# Fitting an antibody to a Nitrosomonas ATP-dependent zinc protease

This site on an ATP-dependent zinc protease from Nitrosomonas poses a mixed chemical problem. Acidic side chains lie beside strands bearing small polar groups and hydrophobic ones, and an antibody Fv must cover them while making up for the water it displaces. All structures and binding effects here are computed estimates that only experiments could confirm.

Target sequence, possibly a single domain: MNLFFKNKFFLCTFFLLAMEINAPAEALDGPSAALEQIDTHKKVISPEEYFWIEGQARFSARIDSGAKSTSIHAIDIEVEDAAESMMDNVGKQVSFTIMNEEGDTWSLSRRISSVTQVRNSQGVEYRYNVPLRLGWNNINKTVDVNLRDRSKMTYKLLIGRDWMNREVVIDLEQ

Starting Fv: VH: QVQLVQSGAEVKKPGESVKVSCKASGYNVEKYSLHWVRQAPGQGLEWMGWILLALGITQYNEKFKGRVTITADKSTSTAYMELSSLRSEDTAVYYCARLTIFNGYWGQGTTVTVSS VL: DIQMTQSPSSLSASVGDRVTITCKASQNSGIYYAWYQQKPGKAPKLLISSLSRLTSGVPSRFSGSGSGTDFTLTISSLQPEDFATYFCQQHYGSLFTFGQGTKVEIK

In silico complex, binder last:
Amino acid sequence: MNLFFKNKFFLCTFFLLAMEINAPAEALDGPSAALEQIDTHKKVISPEEYFWIEGQARFSARIDSGAKSTSIHAIDIEVEDAAESMMDNVGKQVSFTIMNEEGDTWSLSRRISSVTQVRNSQGVEYRYNVPLRLGWNNINKTVDVNLRDRSKMTYKLLIGRDWMNREVVIDLEQ
Amino acid sequence: QVQLVQSGAEVKKPGESVKVSCKASGYNVEKYSLHWVRQAPGQGLEWMGWILLALGITQYNEKFKGRVTITADKSTSTAYMELSSLRSEDTAVYYCARLTIFNGYWGQGTTVTVSS
Amino acid sequence: DIQMTQSPSSLSASVGDRVTITCKASQNSGIYYAWYQQKPGKAPKLLISSLSRLTSGVPSRFSGSGSGTDFTLTISSLQPEDFATYFCQQHYGSLFTFGQGTKVEIK
């Protein structure tokens, strides 16, 4: 078992879902050589980290490999020359204020890249997505971030696979 | 269509408190923050704090923390700013405002005069 | 604490003059800067947001620019209705900070 000095880092691991493509066997951690090669080319990230939005706005983030897309807590959402249908606002400028866990706020304007429909037990909700540059540990990546009300959530920023892909491996040992 | 209508002028003595109201209309007040800004005679603008009306979440300028309380009544779409332990230096016009990158909507202002 | 320092505190100019007002922030927020106009007895009016975005209905003679901590409002050809006090403003974290204002008087 190689290499992990867990006590010095909050490291995160992905489970490989599929395909234990069957490497039987040695089983006892047999595929670990391939996984270790993958791991050695990526940075290791904890399930909870600080991220910087646009290089300045610090958020405590939850790193969630179960989420496809990244979402952020936002208020004051206003579309320039808004149409009634949210889908008709794709490509228009939207202003919004992001708010972190400490209540600090930053006001931004971006073009709406898309609209996400979210179905839950209370019905259907629509949310704007906007491009934001998110940074951690000298990795900066622009992804389409879902603007939503996360006021009742502990983490005001949720990092999904859209940001994580090809960049990090989550260490789940805490 | 966005309108912010404030309560009328107040005359107070030092040591008293004042509570200024700001009724919002023409938009969904639960989705926006509302700011309080004051301006003493002949002086610049001074930010006091803001409230997110939906949840009553507030932030205050440290200068006023401990003396200012910002609240809201969602059923009437009204925000309130209460300033306690008034001093003559608190004589000012007090504004509520909805401030976004695209628009700044301001109330008409409420003059508060603190004199002995 | 972020401080905003405007220059000059006042100026006198003639109709048609180019007017430049500067604002210096004590640290670079990088996200939000605005300029407001205020006429006597009136609430402030947003002119420019996000450094250079002109608010709807504001004449094109107004422009904003800058980088880092130094920001400029320019009126390319001063008009009689531009007599006012101008404020820069920054929003960073939990702080909303206004500059002390620049009073523009017409000669």
């Amino acid at each position: 078992m190689n290499l992990f000095f867990k006590n010095k880092f909050f490291l995160c691991t992905f489970f490989l879902l599929a395909m234990e493509i069957n490497a039987p066997a040695e089983a006892l951690d047999g595929p670990s050589a391939a996984l270790e090669q993958i791991d050695t080319h990526k940075k290791v990230i904890s399930p909870e980290e600080y991220f910087w939005i646009e290089g300045q706005a610090r958020f405590s983030a939850r790193i969630d490999s179960g989420a496809k897309s990244t979402s952020i807590h936002a208020i004051d959402i206003e579309v320039e020359d808004a149409a009634e249908s949210m889908m008709d606002n794709v490509g228009k400028q939207v202003s919004f204020t992001i708010m972190n866990e400490e209540g600090d706020t930053w006001s931004l304007s971006r073009r709406i890249s898309s609209v996400t429909q979210v179905r839950n037990s209370q019905g259907v909700e629509y949310r704007y997505n906007v491009p934001l540059r998110l940074g951690w540990n000298n990795i900066n990546k622009t992804v389409d971030v879902n603007l939503r009300d996360r006021s009742k959530m502990t983490y005001k920023l949720l990092i999904g696979r859209d940001w994580m892909n090809r960049e990090v491996v989550i260490d789940l040992e805490q | 269509q966005v309108q912010l209508v404030q309560s009328g002028a107040e005359v107070k003595k030092p040591g008293e408190s004042v509570k200024v109201s700001c009724k919002a209309s023409g938009y969904n007040v639960e989705k926006y923050s509302l700011h309080w800004v004051r301006q003493a005679p002949g002086q610049g603008l001074e930010w006091m704090g803001w409230i997110l009306l939906a949840l009553g979440i507030t932030q205050y300028n440290e200068k006023f923390k401990g003396r200012v309380t910002i609240t809201a009544d969602k059923s009437t779409s009204t925000a309130y700013m209460e300033l306690s332990s008034l001093r003559s230096e608190d004589t000012a016009v007090y504004y509520c405002a909805r401030l976004t990158i695209f628009n700044g909507y301001w109330g008409q202002g409420t003059t508060v005069t603190v004199s002995s | 604490d972020i401080q905003m320092t405007q220059s000059p505190s006042s100026l006198s100019a003639s109709v048609g003059d180019r007017v430049t007002i500067t604002c210096k922030a004590s640290q670079n927020s990088g996200i939000y800067y605005a300029w407001y106009q205020q006429k006597p007895g009136k609430a402030p009016k947003l002119l420019i947001s996000s450094l250079s975005r002109l608010t709807s209905g504001v004449p094109s003679r107004f422009s904003g620019s800058g980088s880092g901590t130094d920001f400029t409002l320019t009126i390319s050809s001063l008009q009689p209705e531009d007599f006012a006090t101008y404020f820069c403003q920054q929003h960073y974290g939990s702080l909303f900070t206004f500059g002390q204002g620049t009073k523009v008087e017409i000669k």

Numbering is sequential along each chain. Antibody residues are marked VH or VL, and unmarked residues are the target's. Each mutant is compared with the parent sequence, meaning the best design so far.

## VL p.Phe96Leu

Q: What does VL p.Phe96Leu, in CDR-L3, do to the complex?

A: It is predicted to stabilize the complex and enters the parent sequence. Neither side chain holds a steady target contact, so the effect is probably indirect. As the Fv resettles, VH Asn103 rests against Glu78 and VL Arg53 against Glu80, while VL Gly93 loses its backbone-to-backbone hydrogen bond with Thr105.

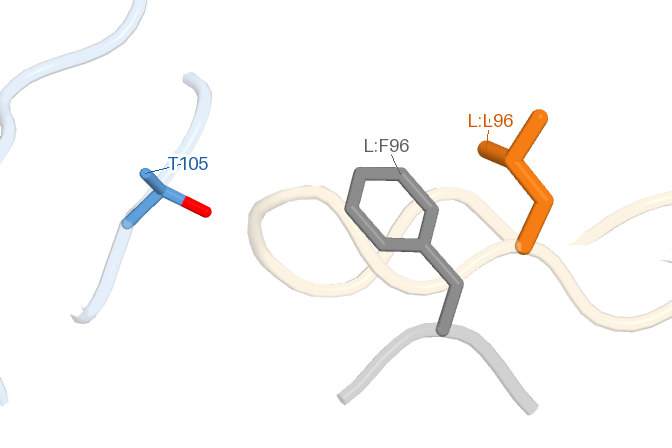
VL p.Phe96Leu is shown with Thr105, with the old side chain gray, the new one orange and the target blue. Throughout, dashed lines are the polar contacts of just the one model drawn; the description keeps to bonds found in a majority of the models.

## VH p.Phe102Asn + VL p.His91Phe

Q: How does VH p.Phe102Asn + VL p.His91Phe, altering both third CDRs, fare?

A: It is a much poorer predicted binder. VH Phe102 lies across Glu80, Gln93, Val94 and Ser95, whereas the smaller, polar asparagine only grazes Glu78, Glu80 and Ser95. VL Phe91 keeps little of the histidine's contact with Ser107, and the Fv moves. Losing the broad VH ring is a plausible cause, but either replacement could contribute.

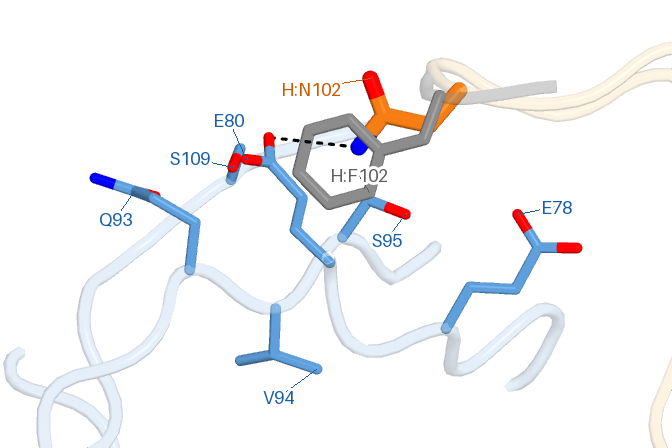
VH p.Phe102Asn is shown with Glu78, Glu80, Gln93, Val94, Ser95 and Ser109.

## VH p.Leu55Phe

Q: What follows from VH p.Leu55Phe in CDR-H2?

A: Predicted binding is about the same, and the parent sequence stays. Leucine touches Ser151, the ring also reaches Lys152, and VH Ile57 picks up Met99. Extra hydrophobic surface against this polar loop apparently earns little.

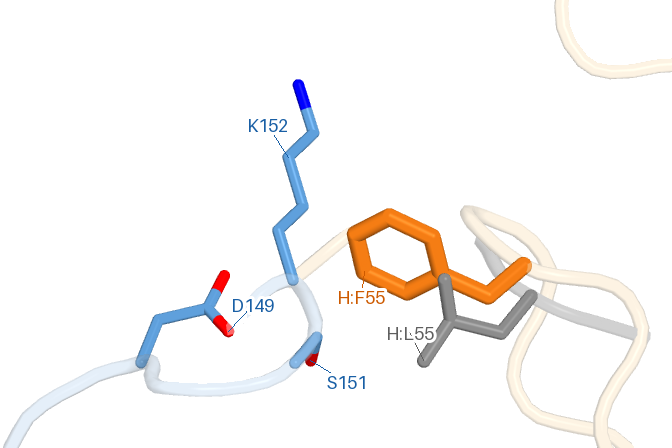
VH p.Leu55Phe is shown with Asp149, Ser151 and Lys152.

## VL p.Arg53Tyr

Q: What is the effect of VL p.Arg53Tyr in CDR-L2?

A: The result is a predicted loss. Tyrosine still leans on Glu80 but cannot reproduce the arginine's salt bridge. VL Tyr32 gains contact with Ser107, which seems too little to make up for the missing charge pair.

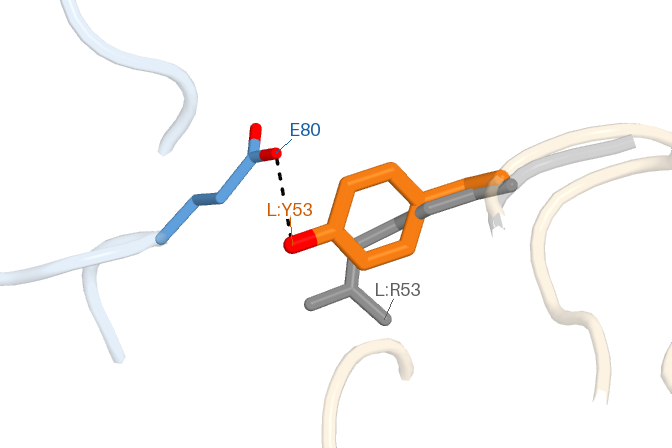
VL p.Arg53Tyr is shown with Glu80.

## VH p.Ser33Asp + VH p.Phe102Leu

Q: Where does VH p.Ser33Asp + VH p.Phe102Leu, in CDR-H1 and CDR-H3, leave the design?

A: It suffers a large predicted loss. In the parent sequence, VH Ser33 hydrogen-bonds to Asp76 through both backbone and side chain, and VH Phe102 covers the Gln93 to Ser95 strand. The mutant cannot be placed reliably, so its contacts are unknown. Repulsion between VH Asp33 and Asp76 is a reasonable suspect, as is the missing ring.

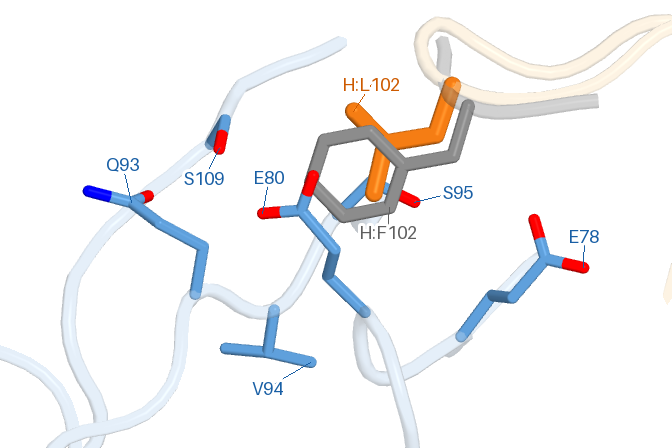
VH p.Phe102Leu is overlaid on the earlier design's pose, with Glu78, Glu80, Gln93, Val94, Ser95 and Ser109.

## VH p.Thr100Tyr + VL p.Tyr32Trp

Q: What comes of enlarging CDR-H3 and CDR-L1 residues with VH p.Thr100Tyr + VL p.Tyr32Trp?

A: The pair is predicted to destabilize the complex severely. VH Thr100 hydrogen-bonds to Glu78, but the tyrosine merely brushes Ser95. VL Trp32 keeps contact with Leu108, adds Ser107 and moves its backbone-directed hydrogen bond from Ser109 to Ser107. The Fv is displaced and VH Ile101 leaves Ser107, suggesting that one or both rings are too bulky.

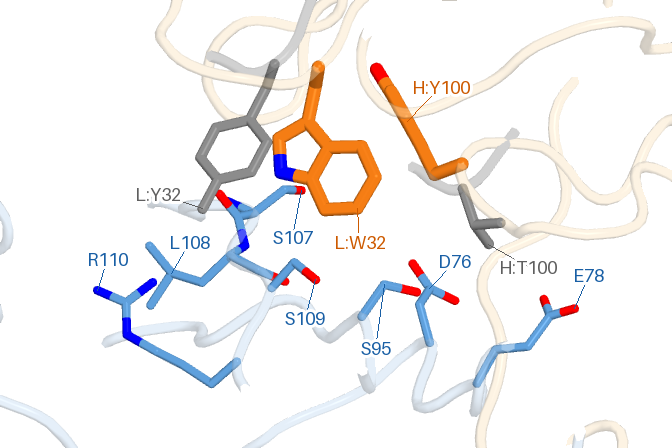
VH p.Thr100Tyr + VL p.Tyr32Trp is shown with Asp76, Glu78, Ser95 and Ser107 to Arg110.

## VH p.Ile101Asp

Q: How does the complex respond to VH p.Ile101Asp in CDR-H3?

A: A large predicted loss follows. Isoleucine nestles against Ser95, Ser107 and Leu108, while the mutant has no dependable modelled placement. A carboxylate would probably be costly to bury on this uncharged patch, especially with Glu78 nearby.

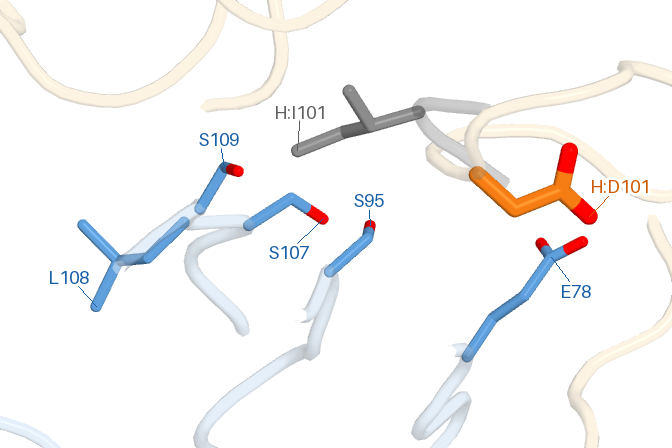
VH p.Ile101Asp is shown with Glu78, Ser95, Ser107, Leu108 and Ser109.

## VH p.Asn103Ser

Q: What happens with VH p.Asn103Ser, also in CDR-H3?

A: Predicted binding hardly changes, and the replacement is not kept. The Fv adjusts its position, and serine preserves the hydrogen bond to Glu78 without the asparagine's additional packing. A small donor seems sufficient here.

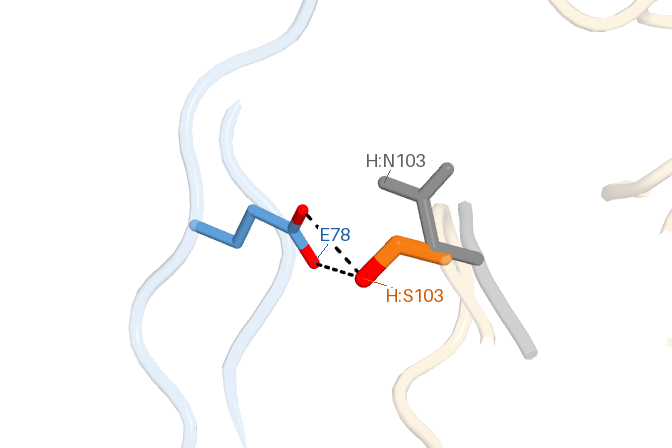
VH p.Asn103Ser is shown with Glu78.

## VH p.Arg98Asp

Q: What does the charge reversal VH p.Arg98Asp do in CDR-H3?

A: It makes a far poorer predicted binder. The salt bridge to Glu78 disappears, and aspartate finds no lasting partner. In the altered pose, VH Thr100 loses its hydrogen bond to Glu78 and VH Asn103 its packing there. Hydrophobic contacts gained elsewhere, such as VH Trp50 on Ile75, do not compensate. The arginine probably helps organize the loop around Glu78.

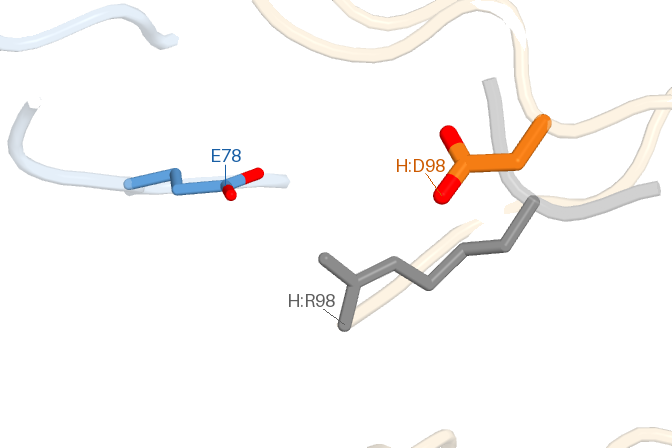
VH p.Arg98Asp is shown with Glu78.

## VH p.Ile101Pro

Q: What results from VH p.Ile101Pro in CDR-H3?

A: This is a predicted loss, though milder than with aspartate. Proline retains Ser95 but gives up Ser107 and Leu108 as the Fv shifts. It is uncharged, but likely lacks the reach of isoleucine and may constrain the loop.

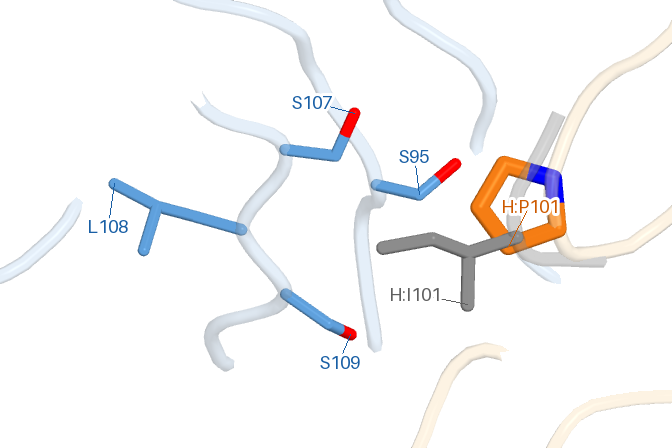
VH p.Ile101Pro is shown with Ser95, Ser107, Leu108 and Ser109.

## VH p.Tyr32Phe + VH p.Leu55Tyr

Q: How does VH p.Tyr32Phe + VH p.Leu55Tyr, in CDR-H1 and CDR-H2, compare?

A: It is a better predicted binder and becomes the parent sequence. VH Phe32 gives up the hydrogen bond to the Ile77 backbone but extends its contact from Asp76 and Ile77 to Glu78. VH Tyr55 keeps Ser151, reaches Lys152 and hydrogen-bonds to Asp149. With the Fv repositioned, VH Gln59 bonds to the Gly103 backbone and VH Phe102 meets Ser109. Since VH Phe55 made little difference, the new hydroxyl may matter, but neither replacement is tested alone.

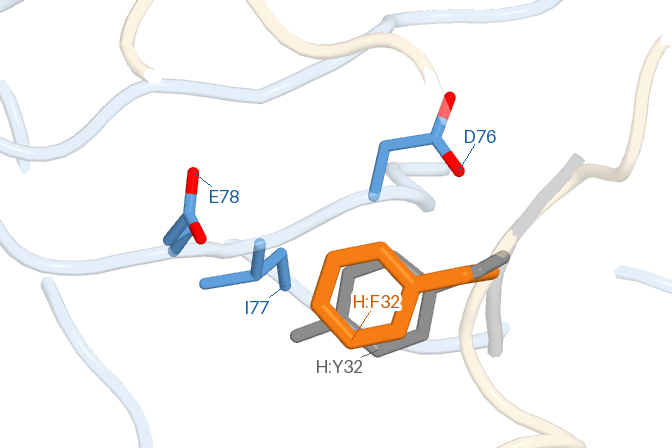
VH p.Tyr32Phe is shown with Asp76, Ile77 and Glu78.

## VL p.Gly93Gln

Q: What does adding a side chain with VL p.Gly93Gln do in CDR-L3?

A: It brings a predicted gain and is carried forward. Glycine's backbone bonding to Thr105, present in this parent sequence, gives way to glutamine lying against Trp106. VL Ser94 now pairs backbones with Thr105, and VL Tyr92 does so with Ser107 while contacting Leu108. Although VH Gln59 lets go of Gly103, the loop appears to align better with the target strand.

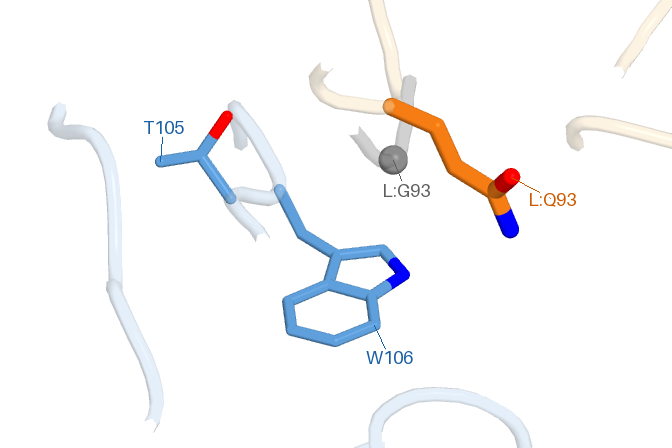
VL p.Gly93Gln is shown with Thr105 and Trp106.

## VL p.Ile31His

Q: How does VL p.Ile31His in CDR-L1 affect the design?

A: The mutant is predicted to bind about equally well and is not adopted. VL Ile31 touches Trp106 and Leu108 in the starting design, but has no steady partner in the parent sequence. Histidine finds none either.

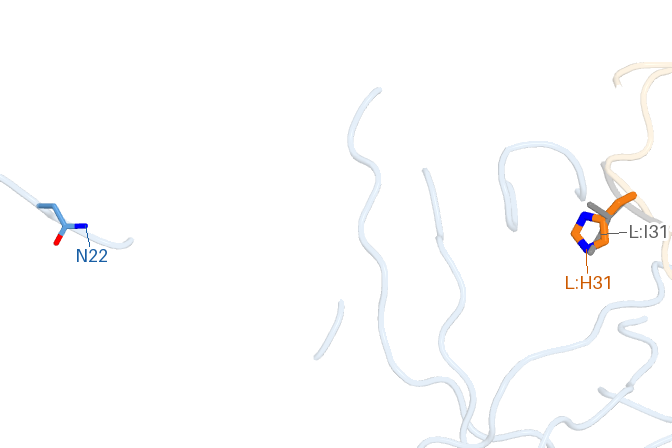
VL p.Ile31His is shown with Asn22.

## VH p.Phe32Leu + VH p.Ile101Thr

Q: What is the outcome of VH p.Phe32Leu + VH p.Ile101Thr, in CDR-H1 and CDR-H3?

A: The predicted loss is large. VH Leu32 only skims Asp76, where the ring spans Asp76 to Glu78. VH Thr101 keeps Ser95 but abandons Ser107 to Ser109. VH Lys31 loses its backbone bond to Asp76, and VH Phe102 slips off Val79 and Ser109. New contacts, including a salt bridge from VH Arg98 to Asp76, do not offset this. Both smaller side chains cover less surface, so both may contribute.

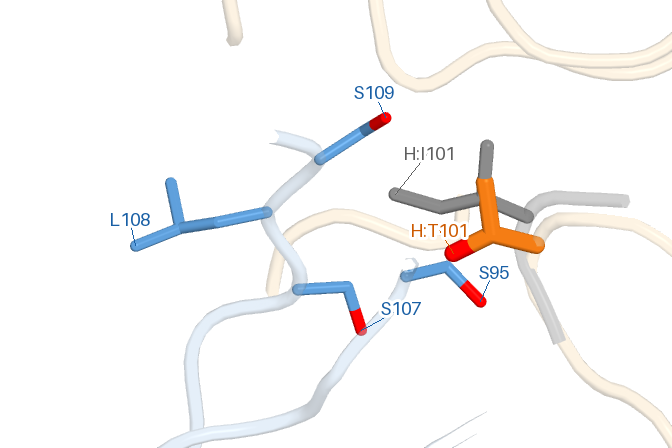
VH p.Ile101Thr is shown with Ser95, Ser107, Leu108 and Ser109.

## VL p.Ile31Ser

Q: What about VL p.Ile31Ser in CDR-L1?

A: There is little predicted change, so the parent sequence stands. Like isoleucine and histidine, serine makes no persistent target contact, suggesting that this position tolerates varied size and polarity.

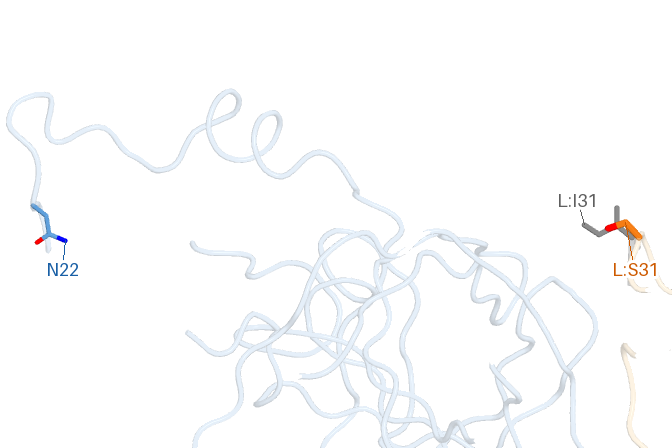
VL p.Ile31Ser is shown with Asn22.

## VH p.Ser33Arg + VH p.Leu52Tyr

Q: What does VH p.Ser33Arg + VH p.Leu52Tyr, in CDR-H1 and CDR-H2, produce?

A: The pair is predicted to stabilize the complex, and both replacements are kept. VH Arg33 retains the backbone bond to Asp76 and turns the serine's side-chain bond into a salt bridge. It also lies along Ile75 and hydrogen-bonds to Thr97. VH Tyr52 preserves leucine's contact with Ile75 and bonds to Asp149, which VH Tyr55 releases. Both plausibly suit a surface mixing carboxylates with hydrophobic groups, though their separate shares are unknown.

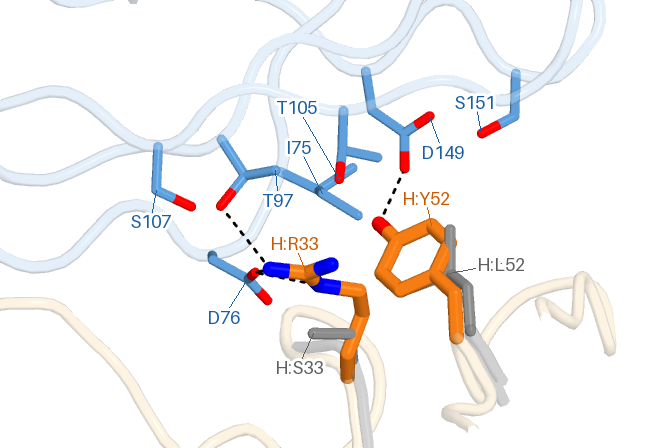
VH p.Ser33Arg + VH p.Leu52Tyr is shown with target residues including Ile75, Asp76, Thr97 and Asp149.

## VH p.Trp50Ala + VL p.Tyr92Gln

Q: How does removing aromatic rings from CDR-H2 and CDR-L3 with VH p.Trp50Ala + VL p.Tyr92Gln turn out?

A: Predicted binding stays about level, and the parent sequence is retained. VH Ala50 loses Met99, but VH Ile57 takes up that contact. VL Gln92 sheds the ring's packing against Gln56, Trp106 and Leu108, yet still hydrogen-bonds to Gln56 and the Ser107 backbone. VH Gln59 gains a bond to Thr105. These retained and substitute contacts may explain the tolerance.

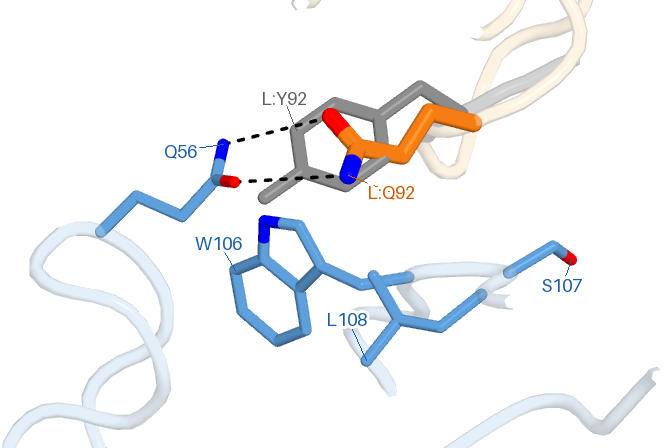
VL p.Tyr92Gln is shown with Gln56, Trp106, Ser107 and Leu108.

## The resulting design

The best design combines VH p.Tyr32Phe + p.Ser33Arg + p.Leu52Tyr + p.Leu55Tyr with VL p.Gly93Gln + p.Phe96Leu. It is a far better predicted binder than the starting Fv, with a confidently modelled interface.

Final Fv: VH: QVQLVQSGAEVKKPGESVKVSCKASGYNVEKFRLHWVRQAPGQGLEWMGWIYLAYGITQYNEKFKGRVTITADKSTSTAYMELSSLRSEDTAVYYCARLTIFNGYWGQGTTVTVSS VL: DIQMTQSPSSLSASVGDRVTITCKASQNSGIYYAWYQQKPGKAPKLLISSLSRLTSGVPSRFSGSGSGTDFTLTISSLQPEDFATYFCQQHYQSLLTFGQGTKVEIK

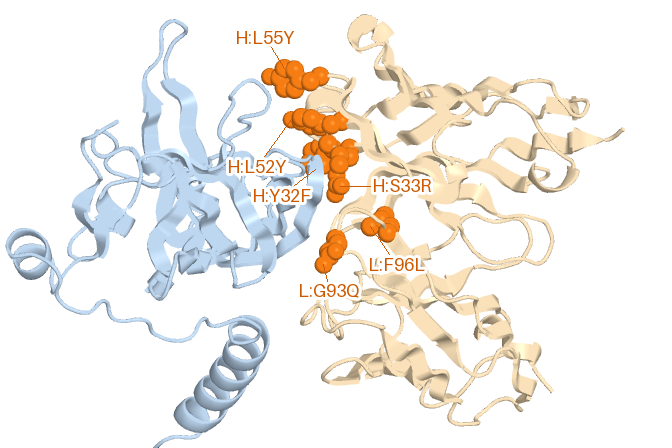
The whole final complex is shown with the target pale blue, the binder pale orange and the side chains that differ from the start as orange spheres.

## What this target wants

The predictions favor positive charges and hydrogen-bond donors facing the target's acids. VH Arg98 pairs with Glu78, supported by VH Thr100 and asparagine or serine at VH position 103, while VL Arg53 pairs with Glu80. VH Arg33 at Asp76 and VH Tyr52 at Asp149 are favored as a pair.

They also favor broad nonpolar cover: VH Ile101 across Ser95 and Ser107 to Ser109, VH Phe102 over the Glu78 and Gln93 strands, and VH Phe32 along Asp76 to Glu78, although the evidence for both rings comes from combined replacements. In CDR-L3, VL Gln93 lies against Trp106 while its neighbors pair with the target backbone, and VL Leu96 seems to help indirectly. VL position 31 is permissive, and the rings of VH Trp50 and VL Tyr92 can be given up together.

The predictions argue against acidic replacements near the target's carboxylates, removing the arginine salt bridges, shrinking the nonpolar tip of CDR-H3, and enlarging VH Thr100 and VL Tyr32 together.